# Designing a minibinder for an AP complex mu/sigma domain

The target is a protein containing an AP complex mu/sigma subunit domain, from Opisthokonta.

Target sequence: MIYCIIGFNTNGENRFYRTYSEIDIEEVKSHFNNKSVSIRYLKNYNAVFHRYANMVIAVCVDKEENLLLVGTIINRLMQTFDLLISNICELNFVYALDRIYEVIDRFIMDGKIIEMEPIKLANALNNE

Starting binder, 85 residues: SRRFRRAFKKLARRYSGEHRKFVRAILRLLDYFARRGRLDQFFDIAENILNEFLREHGDSPEGRELYRELKELVKEIEREVRASQ

The predicted pose of the binder on its target:
């Protein structure tokens, strides 16, 4: 289960977020360590962080979730955001925020990953 | 509500170019969160967006005036939502 997704800049300012469970998003963000990719194994959740220039995507999940799959979803989200935002600084992302949220809703519903092709592929690879 | 949507549309008509686009983007975001019963998230995101707008456009009188009008409109929405709880 996905607990939240957070988009924030490297200065710590939130650009967008969705929560699917009771969670403190500022506490989650505090585990970011400035690496381009990192995984944090915490007591009550795991967190995956991907940094793209001055923007960070954090996904917080339960202890049973497939973290390789989470990383794949973040990469696909960022590829989609790159098409929507030619320059992700300042106000350009604002003009696309409603589309950013609609894209997130396409991949995640009520904390569940609903994109079946990536999920099926990742699960097959993990079982081998 | 429909009342606030009309207020955003009226405000957008008073501006042009990037300022009009910004007002319309805020309205689309309001509609997104309203449809999902998550106006609490709208108020947090809108505050950050308005602060970004002020940083980019606050050196002009028109930019400062739009910031003030949008901030007041967002605060009015928040007060109405809290009063209905």
């Amino acid at each position: 289960m996905i607990y939240c997704i957070i988009g924030f800049n490297t200065n710590g300012e939130n650009r967008f977020y969705r929560t699917y469970s009771e969670i403190d998003i500022e506490e989650v963000k505090s585990h970011f360590n400035n690496k381009s990719v990192s995984i944090r194994y915490l007591k009550n959740y795991n967190a995956v962080f991907h940094r793209y220039a001055n923007m960070v995507i954090a996904v917080c999940v339960d202890k049973e979730e497939n973290l390789l799959l989470v990383g794949t979803i973040i990469n696909r989200l960022m590829q989609t955001f790159d098409l929507l935002i030619s320059n992700i600084c300042e106000l350009n992302f604002v003009y696309a925020l409603d589309r950013i949220y609609e894209v997130i809703d396409r991949f995640i519903m009520d904390g569940k990953i609903i994109e079946m092709e990536p999920i099926k592929l990742a699960n097959a690879l993990n079982n081998e | 509500s429909r009342r606030f949507r009309r207020a955003f549309k009226k405000l957008a008509r008073r501006y042009s170019g990037e300022h009009r686009k910004f007002v319309r983007a805020i309205l689309r975001l309001l509609d997104y969160f309203a449809r999902r019963g998550r106006l609490d998230q709208f108020f947090d995101i809108a505050e950050n967006i308005l602060n970004e707008f002020l940083r980019e456009h606050g050196d002009s009188p028109e930019g400062r005036e739009l910031y003030r009008e949008l901030k007041e409109l967002v605060k009015e929405i928040e007060r109405e939502v809290r009063a209905s709880q």

The target's site combines helical residues (Ile25, Glu90, Leu91, Val94, Tyr95, Leu97, Asp98, Tyr101, Glu102, Asp105), a strand (Arg15 to Thr19) and a loop (Glu13, Asn14). The binder meets it with helices 2 and 3.

All structures and binding effects here are computed, not measured. Each variant makes one or more swaps in the incumbent, the best binder so far, and is compared with it.

## Helix 2 and the Leu91 patch

Binder Ala25, in helix 2, rests against target Tyr95. How does p.Ala25Ser affect complex formation?

Prediction: Complex formation is disfavoured. No reliable bound arrangement emerges; a hydroxyl may suit this spot beside an aromatic ring less well than a plain methyl.

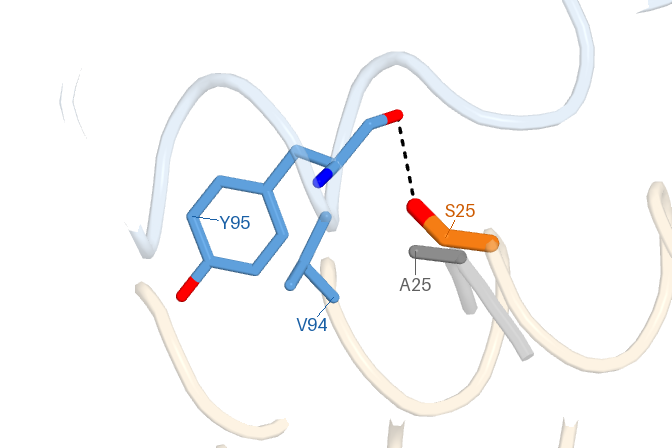
The p.Ala25Ser swap near target Val94 and Tyr95, with the old side chain gray, the new one orange and target residues blue. In every panel, a dashed line is a polar contact in that particular model; the description keeps to bonds found in a majority of the models.

Binder Leu29, also in helix 2, lies against target Leu97 and Tyr101. Would p.Leu29Pro disrupt binding?

Prediction: Yes, binding is disrupted. The binder cannot be placed with confidence. Proline lacks a backbone NH and probably distorts the helix while removing leucine's hydrophobic reach.

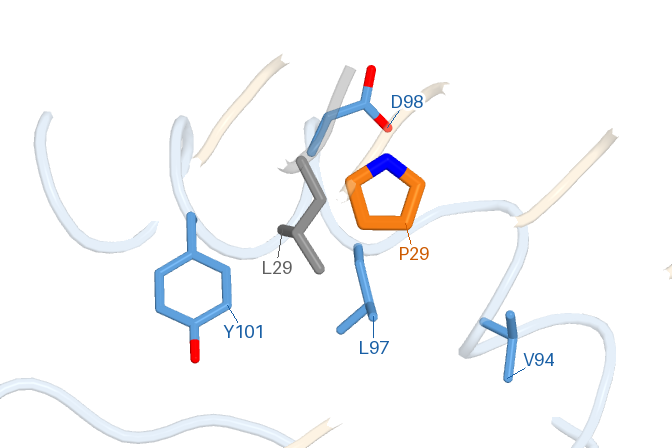
The p.Leu29Pro swap with target Val94, Leu97, Asp98 and Tyr101.

Binder Phe33, a turn further on, touches target Tyr101. Which binds more strongly, p.Phe33Val or the incumbent?

Prediction: Neither; they look equivalent, and the incumbent stays. Valine makes no consistent target contact, while binder Asp44 gains packing against target Tyr17. The ring at 33 seems dispensable.

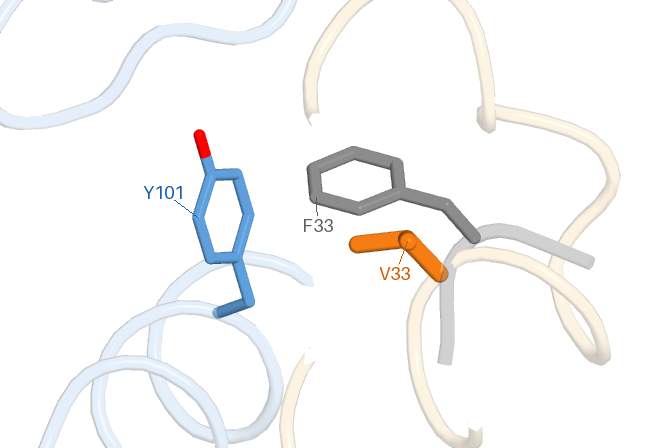
The p.Phe33Val swap beside target Tyr101.

Binder His57, in helix 3, only grazes target Leu91. If only variants that improve binding are kept, does p.His57Phe qualify?

Prediction: It qualifies; binding goes up. Phenylalanine settles against Leu91, plausibly a better partner for that greasy side chain than polar histidine. This variant becomes the incumbent.

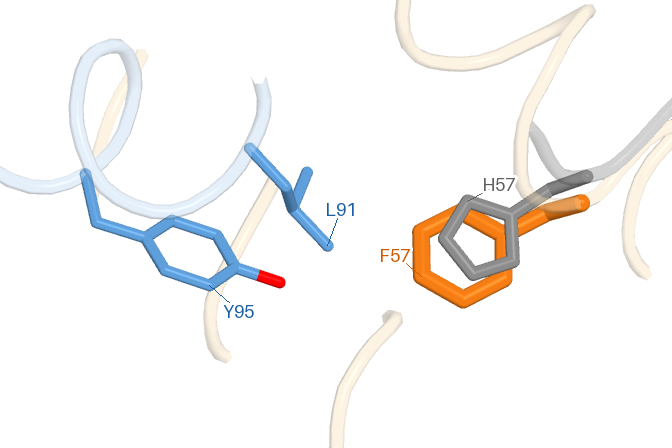
The p.His57Phe swap with target Leu91 and Tyr95.

Binder Glu18, in helix 2, hydrogen-bonds to target Tyr95. How would you characterise binding with p.Glu18Ile?

Prediction: Severely impaired. Isoleucine touches Tyr95 but cannot hydrogen-bond through its side chain, suggesting that packing is no substitute for the polar link.

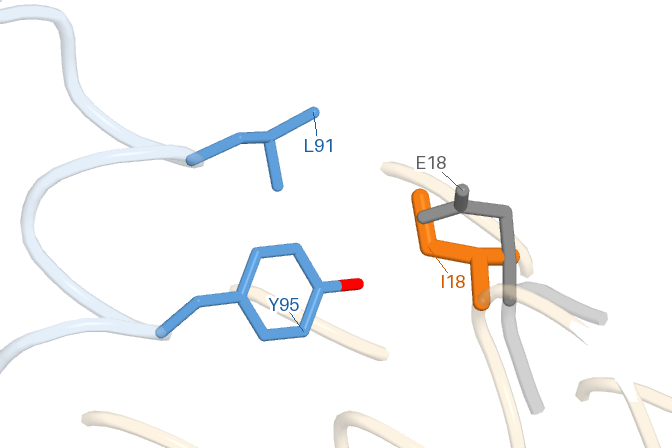
The p.Glu18Ile swap with target Leu91 and Tyr95.

Binder Tyr32, in helix 2, hydrogen-bonds to target Arg18 and Asp105 and lies against Tyr101, Glu102 and Asp105. Binder Ala25 and Phe33 touch target Tyr95 and Tyr101, respectively. What is the binding outcome of p.Ala25Ser + p.Tyr32Phe + p.Phe33Asn?

Prediction: A large reduction, with no dependable pose. Ser25 is already unfavourable alone. Losing the Tyr32 hydroxyl and making position 33 polar may add to the cost, but their shares cannot be separated.

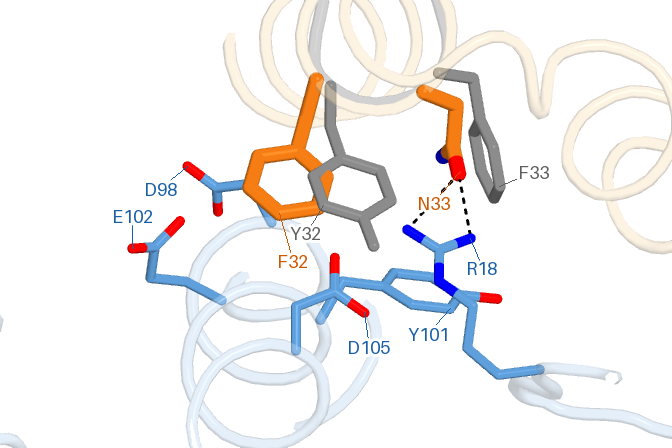
The p.Tyr32Phe and p.Phe33Asn swaps with target Arg18, Asp98, Tyr101, Glu102 and Asp105.

## The edge around Arg18 and Asp105

Binder Tyr32 still bonds to target Arg18 and Asp105. In helix 3, binder Arg38 sits near the like-charged target Arg18, and binder Asp44 touches and hydrogen-bonds to target Tyr17. How does p.Tyr32Arg + p.Arg38Tyr + p.Asp44His affect complex formation?

Prediction: Complex formation is favoured, and all three swaps enter the incumbent. Arg32 forms salt bridges with target Asp98 and Glu102. Tyr38 lies against target Arg18, Tyr101 and Asp105, hydrogen-bonding to the last. His44 keeps contact with target Tyr17, and its backbone bonds to target Asn14. Better charge matching may explain the gain, though no single swap can be credited.

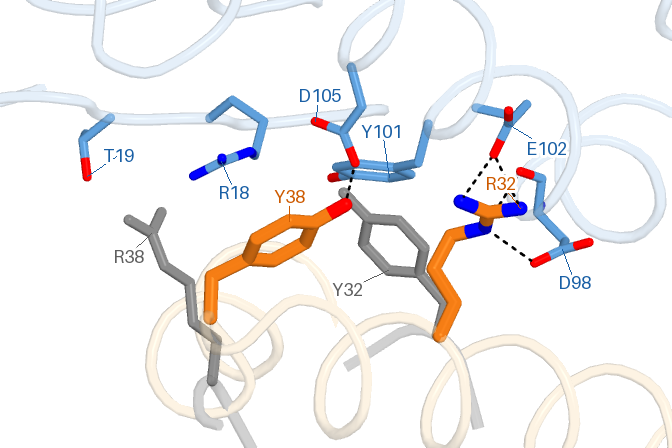
The p.Tyr32Arg and p.Arg38Tyr swaps with target Arg18, Thr19, Asp98, Tyr101, Glu102 and Asp105.

Binder Tyr38 now spans target Arg18, Tyr101 and Asp105. Would p.Tyr38Glu disrupt binding?

Prediction: Yes, binding weakens. Glutamate forms a salt bridge with Arg18, which apparently cannot repay the lost ring packing and hydrogen bond to Asp105.

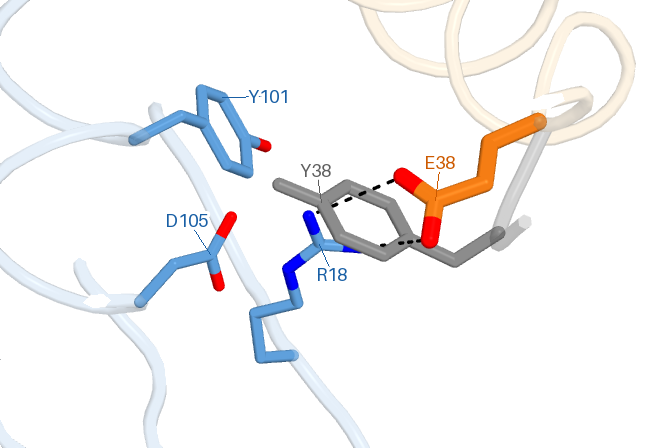
The p.Tyr38Glu swap with target Arg18, Tyr101 and Asp105.

Binder Arg32 pairs with target Asp98 and Glu102, and binder Phe33 touches target Tyr101. Binder Ile45, in helix 3, nestles against target Asn14, Phe16 and Tyr101. Which binds more strongly, p.Arg32Asn + p.Phe33Tyr + p.Ile45Val or the incumbent?

Prediction: The incumbent, by a wide margin. The variant finds no trustworthy pose. Removing a positive charge and shortening a packed side chain could both matter, but no swap is isolated.

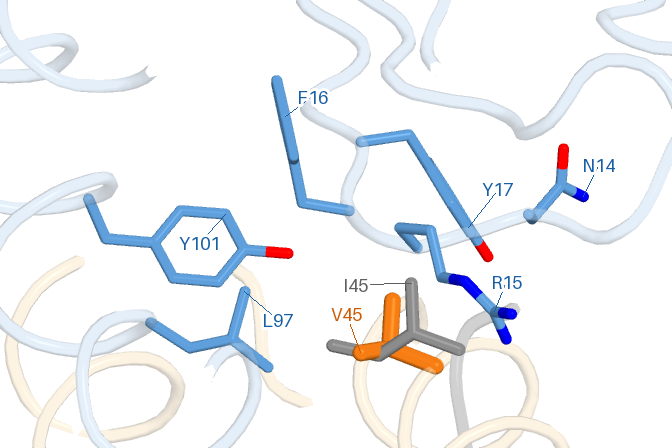
The p.Ile45Val swap with target Asn14, Arg15, Phe16, Tyr17, Leu97 and Tyr101.

## From Tyr95 to Asp98

Binder Lys21, in helix 2, leans on target Tyr95. Does p.Lys21Ser qualify as a binding improvement?

Prediction: It does not; binding goes down. Serine scarcely reaches Tyr95, suggesting that lysine's long carbon chain provides useful cover for the ring.

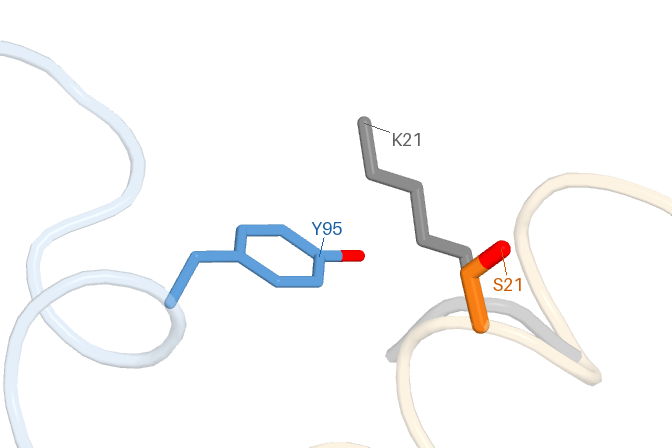
The p.Lys21Ser swap beside target Tyr95.

Binder Leu29 contacts target Leu97 and Tyr101. How would you characterise binding with p.Leu29Ile?

Prediction: Impaired. Isoleucine keeps Leu97 but trades Tyr101 for target Asp98, and nearby salt bridges rearrange. Branching close to the backbone probably fits less well, despite similar hydrophobicity.

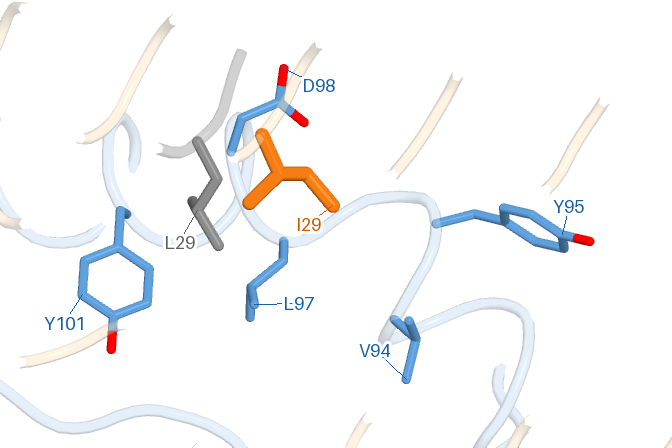
The p.Leu29Ile swap with target Val94, Tyr95, Leu97, Asp98 and Tyr101.

Binder Arg28, in helix 2, only brushes target Asp98 in the incumbent. What is the binding outcome of p.Arg28Leu?

Prediction: A large reduction. Leucine presses against Asp98, and binder Ile45 loses target Asn14 and Tyr101. An oily group may be a poor neighbour for the carboxylate, though arginine's faint contact does not fully explain so large a drop.

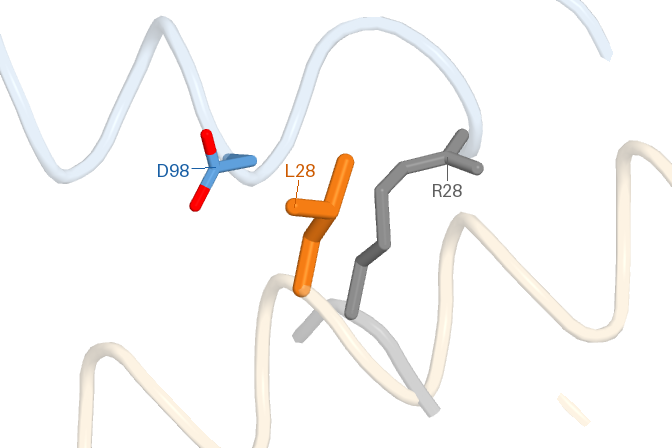
The p.Arg28Leu swap beside target Asp98.

## Helix 3 across the site

Binder Tyr38 lies against target Arg18 and Tyr101 and hydrogen-bonds to target Asp105. How does p.Tyr38Phe affect complex formation?

Prediction: Complex formation is strongly disfavoured. Phenylalanine touches target Arg18 and Tyr20, leaving Tyr101 and Asp105. Only the hydroxyl has been removed, so its bond to Asp105 probably holds the ring in place.

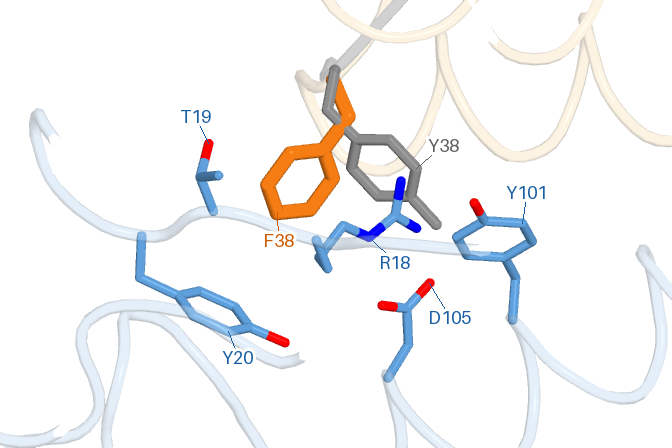
The p.Tyr38Phe swap with target Arg18, Thr19, Tyr20, Tyr101 and Asp105.

Binder Tyr38 has the same three partners, target Arg18, Tyr101 and Asp105. Would p.Tyr38Asp disrupt binding?

Prediction: Yes, severely. Aspartate keeps only a salt bridge with Arg18, and binder Gln41 loses its hydrogen bonds to target Thr19. A short acid seems unable to span this edge.

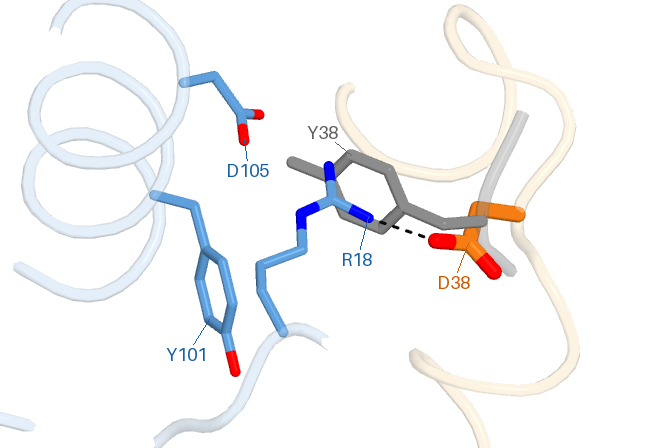
The p.Tyr38Asp swap with target Arg18, Tyr101 and Asp105.

Binder Ile45 sits among target Asn14, Phe16 and Tyr101. Which binds more strongly, p.Ile45Thr or the incumbent?

Prediction: The incumbent is far stronger. Threonine hydrogen-bonds to Tyr101 but gives up the packing, and binder Tyr38 loses target Tyr101 and Asp105. Hydrophobic fill here may also support the neighbouring contacts.

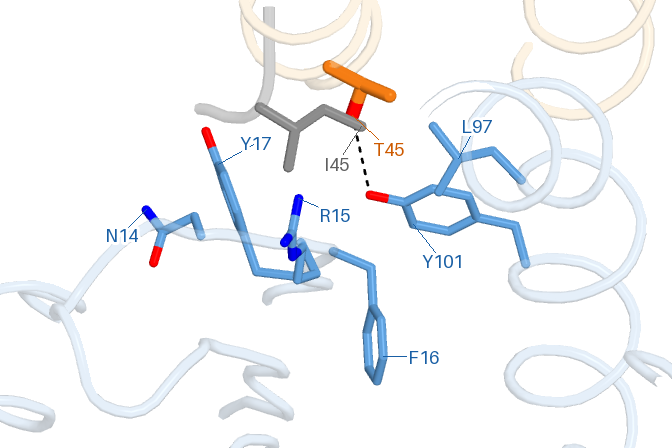
The p.Ile45Thr swap with target Asn14, Arg15, Phe16, Tyr17, Leu97 and Tyr101.

Binder Ile49, in helix 3, meets target Leu97. Does p.Ile49Leu qualify as a binding improvement?

Prediction: It does not; binding falls. Leucine reaches target Val94 as well as Leu97, but binder Phe22 loses target Tyr95 and binder Ile45 loses target Asn14 and Tyr101. The added contact appears to come at its neighbours' expense.

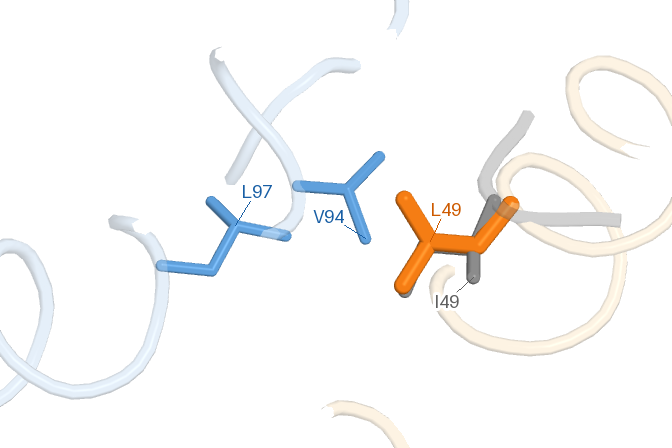
The p.Ile49Leu swap with target Val94 and Leu97.

## Around Tyr101

Binder Phe33 rests on target Tyr101. How would you characterise binding with p.Phe33Met?

Prediction: Improved, making this variant the incumbent. Methionine keeps the Tyr101 contact. Binder Arg28 gains a hydrogen bond to the target Tyr95 backbone and binder Gln41 reaches target Arg18, although binder Arg32 loses its salt bridge to target Asp98. A flexible chain may let the interface settle while retaining the reach that valine lacks.

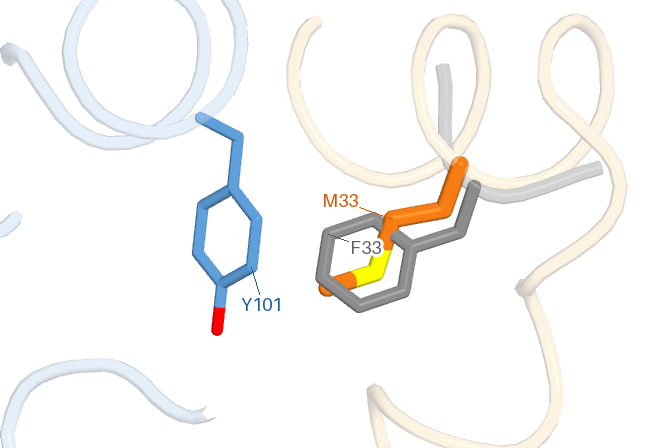
The p.Phe33Met swap beside target Tyr101.

With Met33 in place, binder Tyr38 still contacts target Arg18, Tyr101 and Asp105. What is the binding outcome of p.Tyr38Glu in this setting?

Prediction: A large reduction. Glutamate again pairs only with Arg18, while binder Gln41 and His44 lose hydrogen bonds to target Thr19 and Asn14. In both settings, charge pairing seems a poor replacement for tyrosine's ring and hydroxyl.

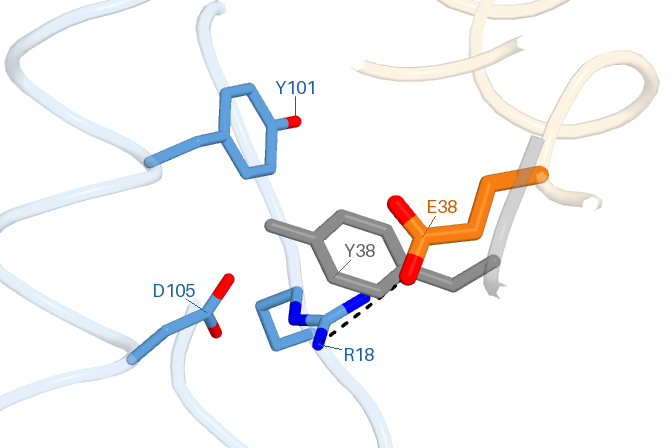
The p.Tyr38Glu swap in the Met33 binder, with target Arg18, Tyr101 and Asp105.

Binder Ile45 remains against target Asn14, Phe16 and Tyr101. How does p.Ile45Phe affect complex formation?

Prediction: Complex formation is strongly disfavoured. Phenylalanine additionally touches target Arg15, Tyr17 and Leu97, but the binder shifts. Its Glu18 and Lys21 lose target Tyr95, and its Phe22 loses target Val94. The ring is probably too bulky for the original fit.

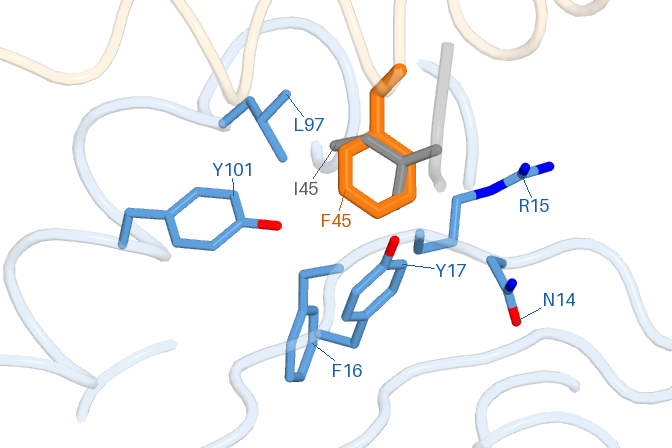
The p.Ile45Phe swap with target Asn14, Arg15, Phe16, Tyr17, Leu97 and Tyr101.

## The whole interface

The best design carries p.Tyr32Arg + p.Phe33Met + p.Arg38Tyr + p.Asp44His + p.His57Phe. It is predicted to bind far better than the start, with a confidently modelled interface.

Final binder: SRRFRRAFKKLARRYSGEHRKFVRAILRLLDRMARRGYLDQFFHIAENILNEFLREFGDSPEGRELYRELKELVKEIEREVRASQ

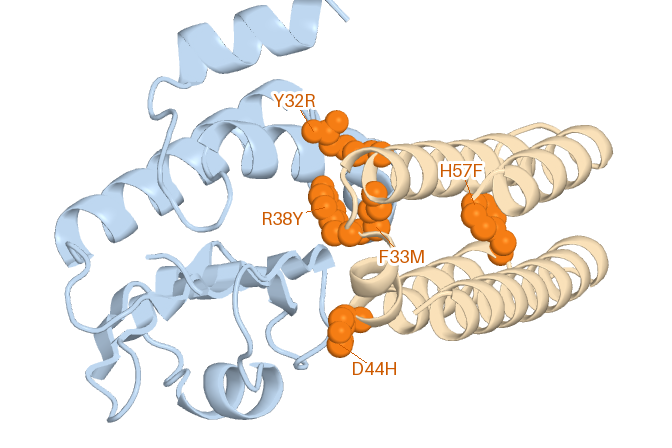
The final complex, with the target pale blue, the binder pale orange and side chains that differ from the start as orange spheres.

Around target Tyr95, the predictions favour a hydrogen-bonding glutamate at binder position 18, a long lysine at 21 and a small alanine at 25. Against target Leu97, Tyr101 and Phe16, they favour closely fitted hydrophobic side chains: binder Leu29, Met33, Ile45 and Ile49. Phenylalanine is preferred to histidine at 57, although its contact with target Leu91 is not evident in the final model.

Along the target's acidic edge, the favoured design pairs binder Arg28 with Asp98, and binder Arg32 and Arg36 with Asp105. Position 38 calls for tyrosine, with its ring against target Arg18 and Tyr101 and its hydroxyl available to Asp105. Binder Gln41 and His44 tie helix 3 to the target's strand and loop. Arg32 and His44 are supported only as part of a combined change.

The predictions argue against proline within helix 2, serine at 21 or 25, hydrophobic replacements at 18 or 28, and acids or phenylalanine at 38. They also disfavour a smaller polar or bulky aromatic residue at 45, and even exchanging leucine and isoleucine at 29 or 49. On this target, they favour preserving the existing fit over adding contacts that displace it.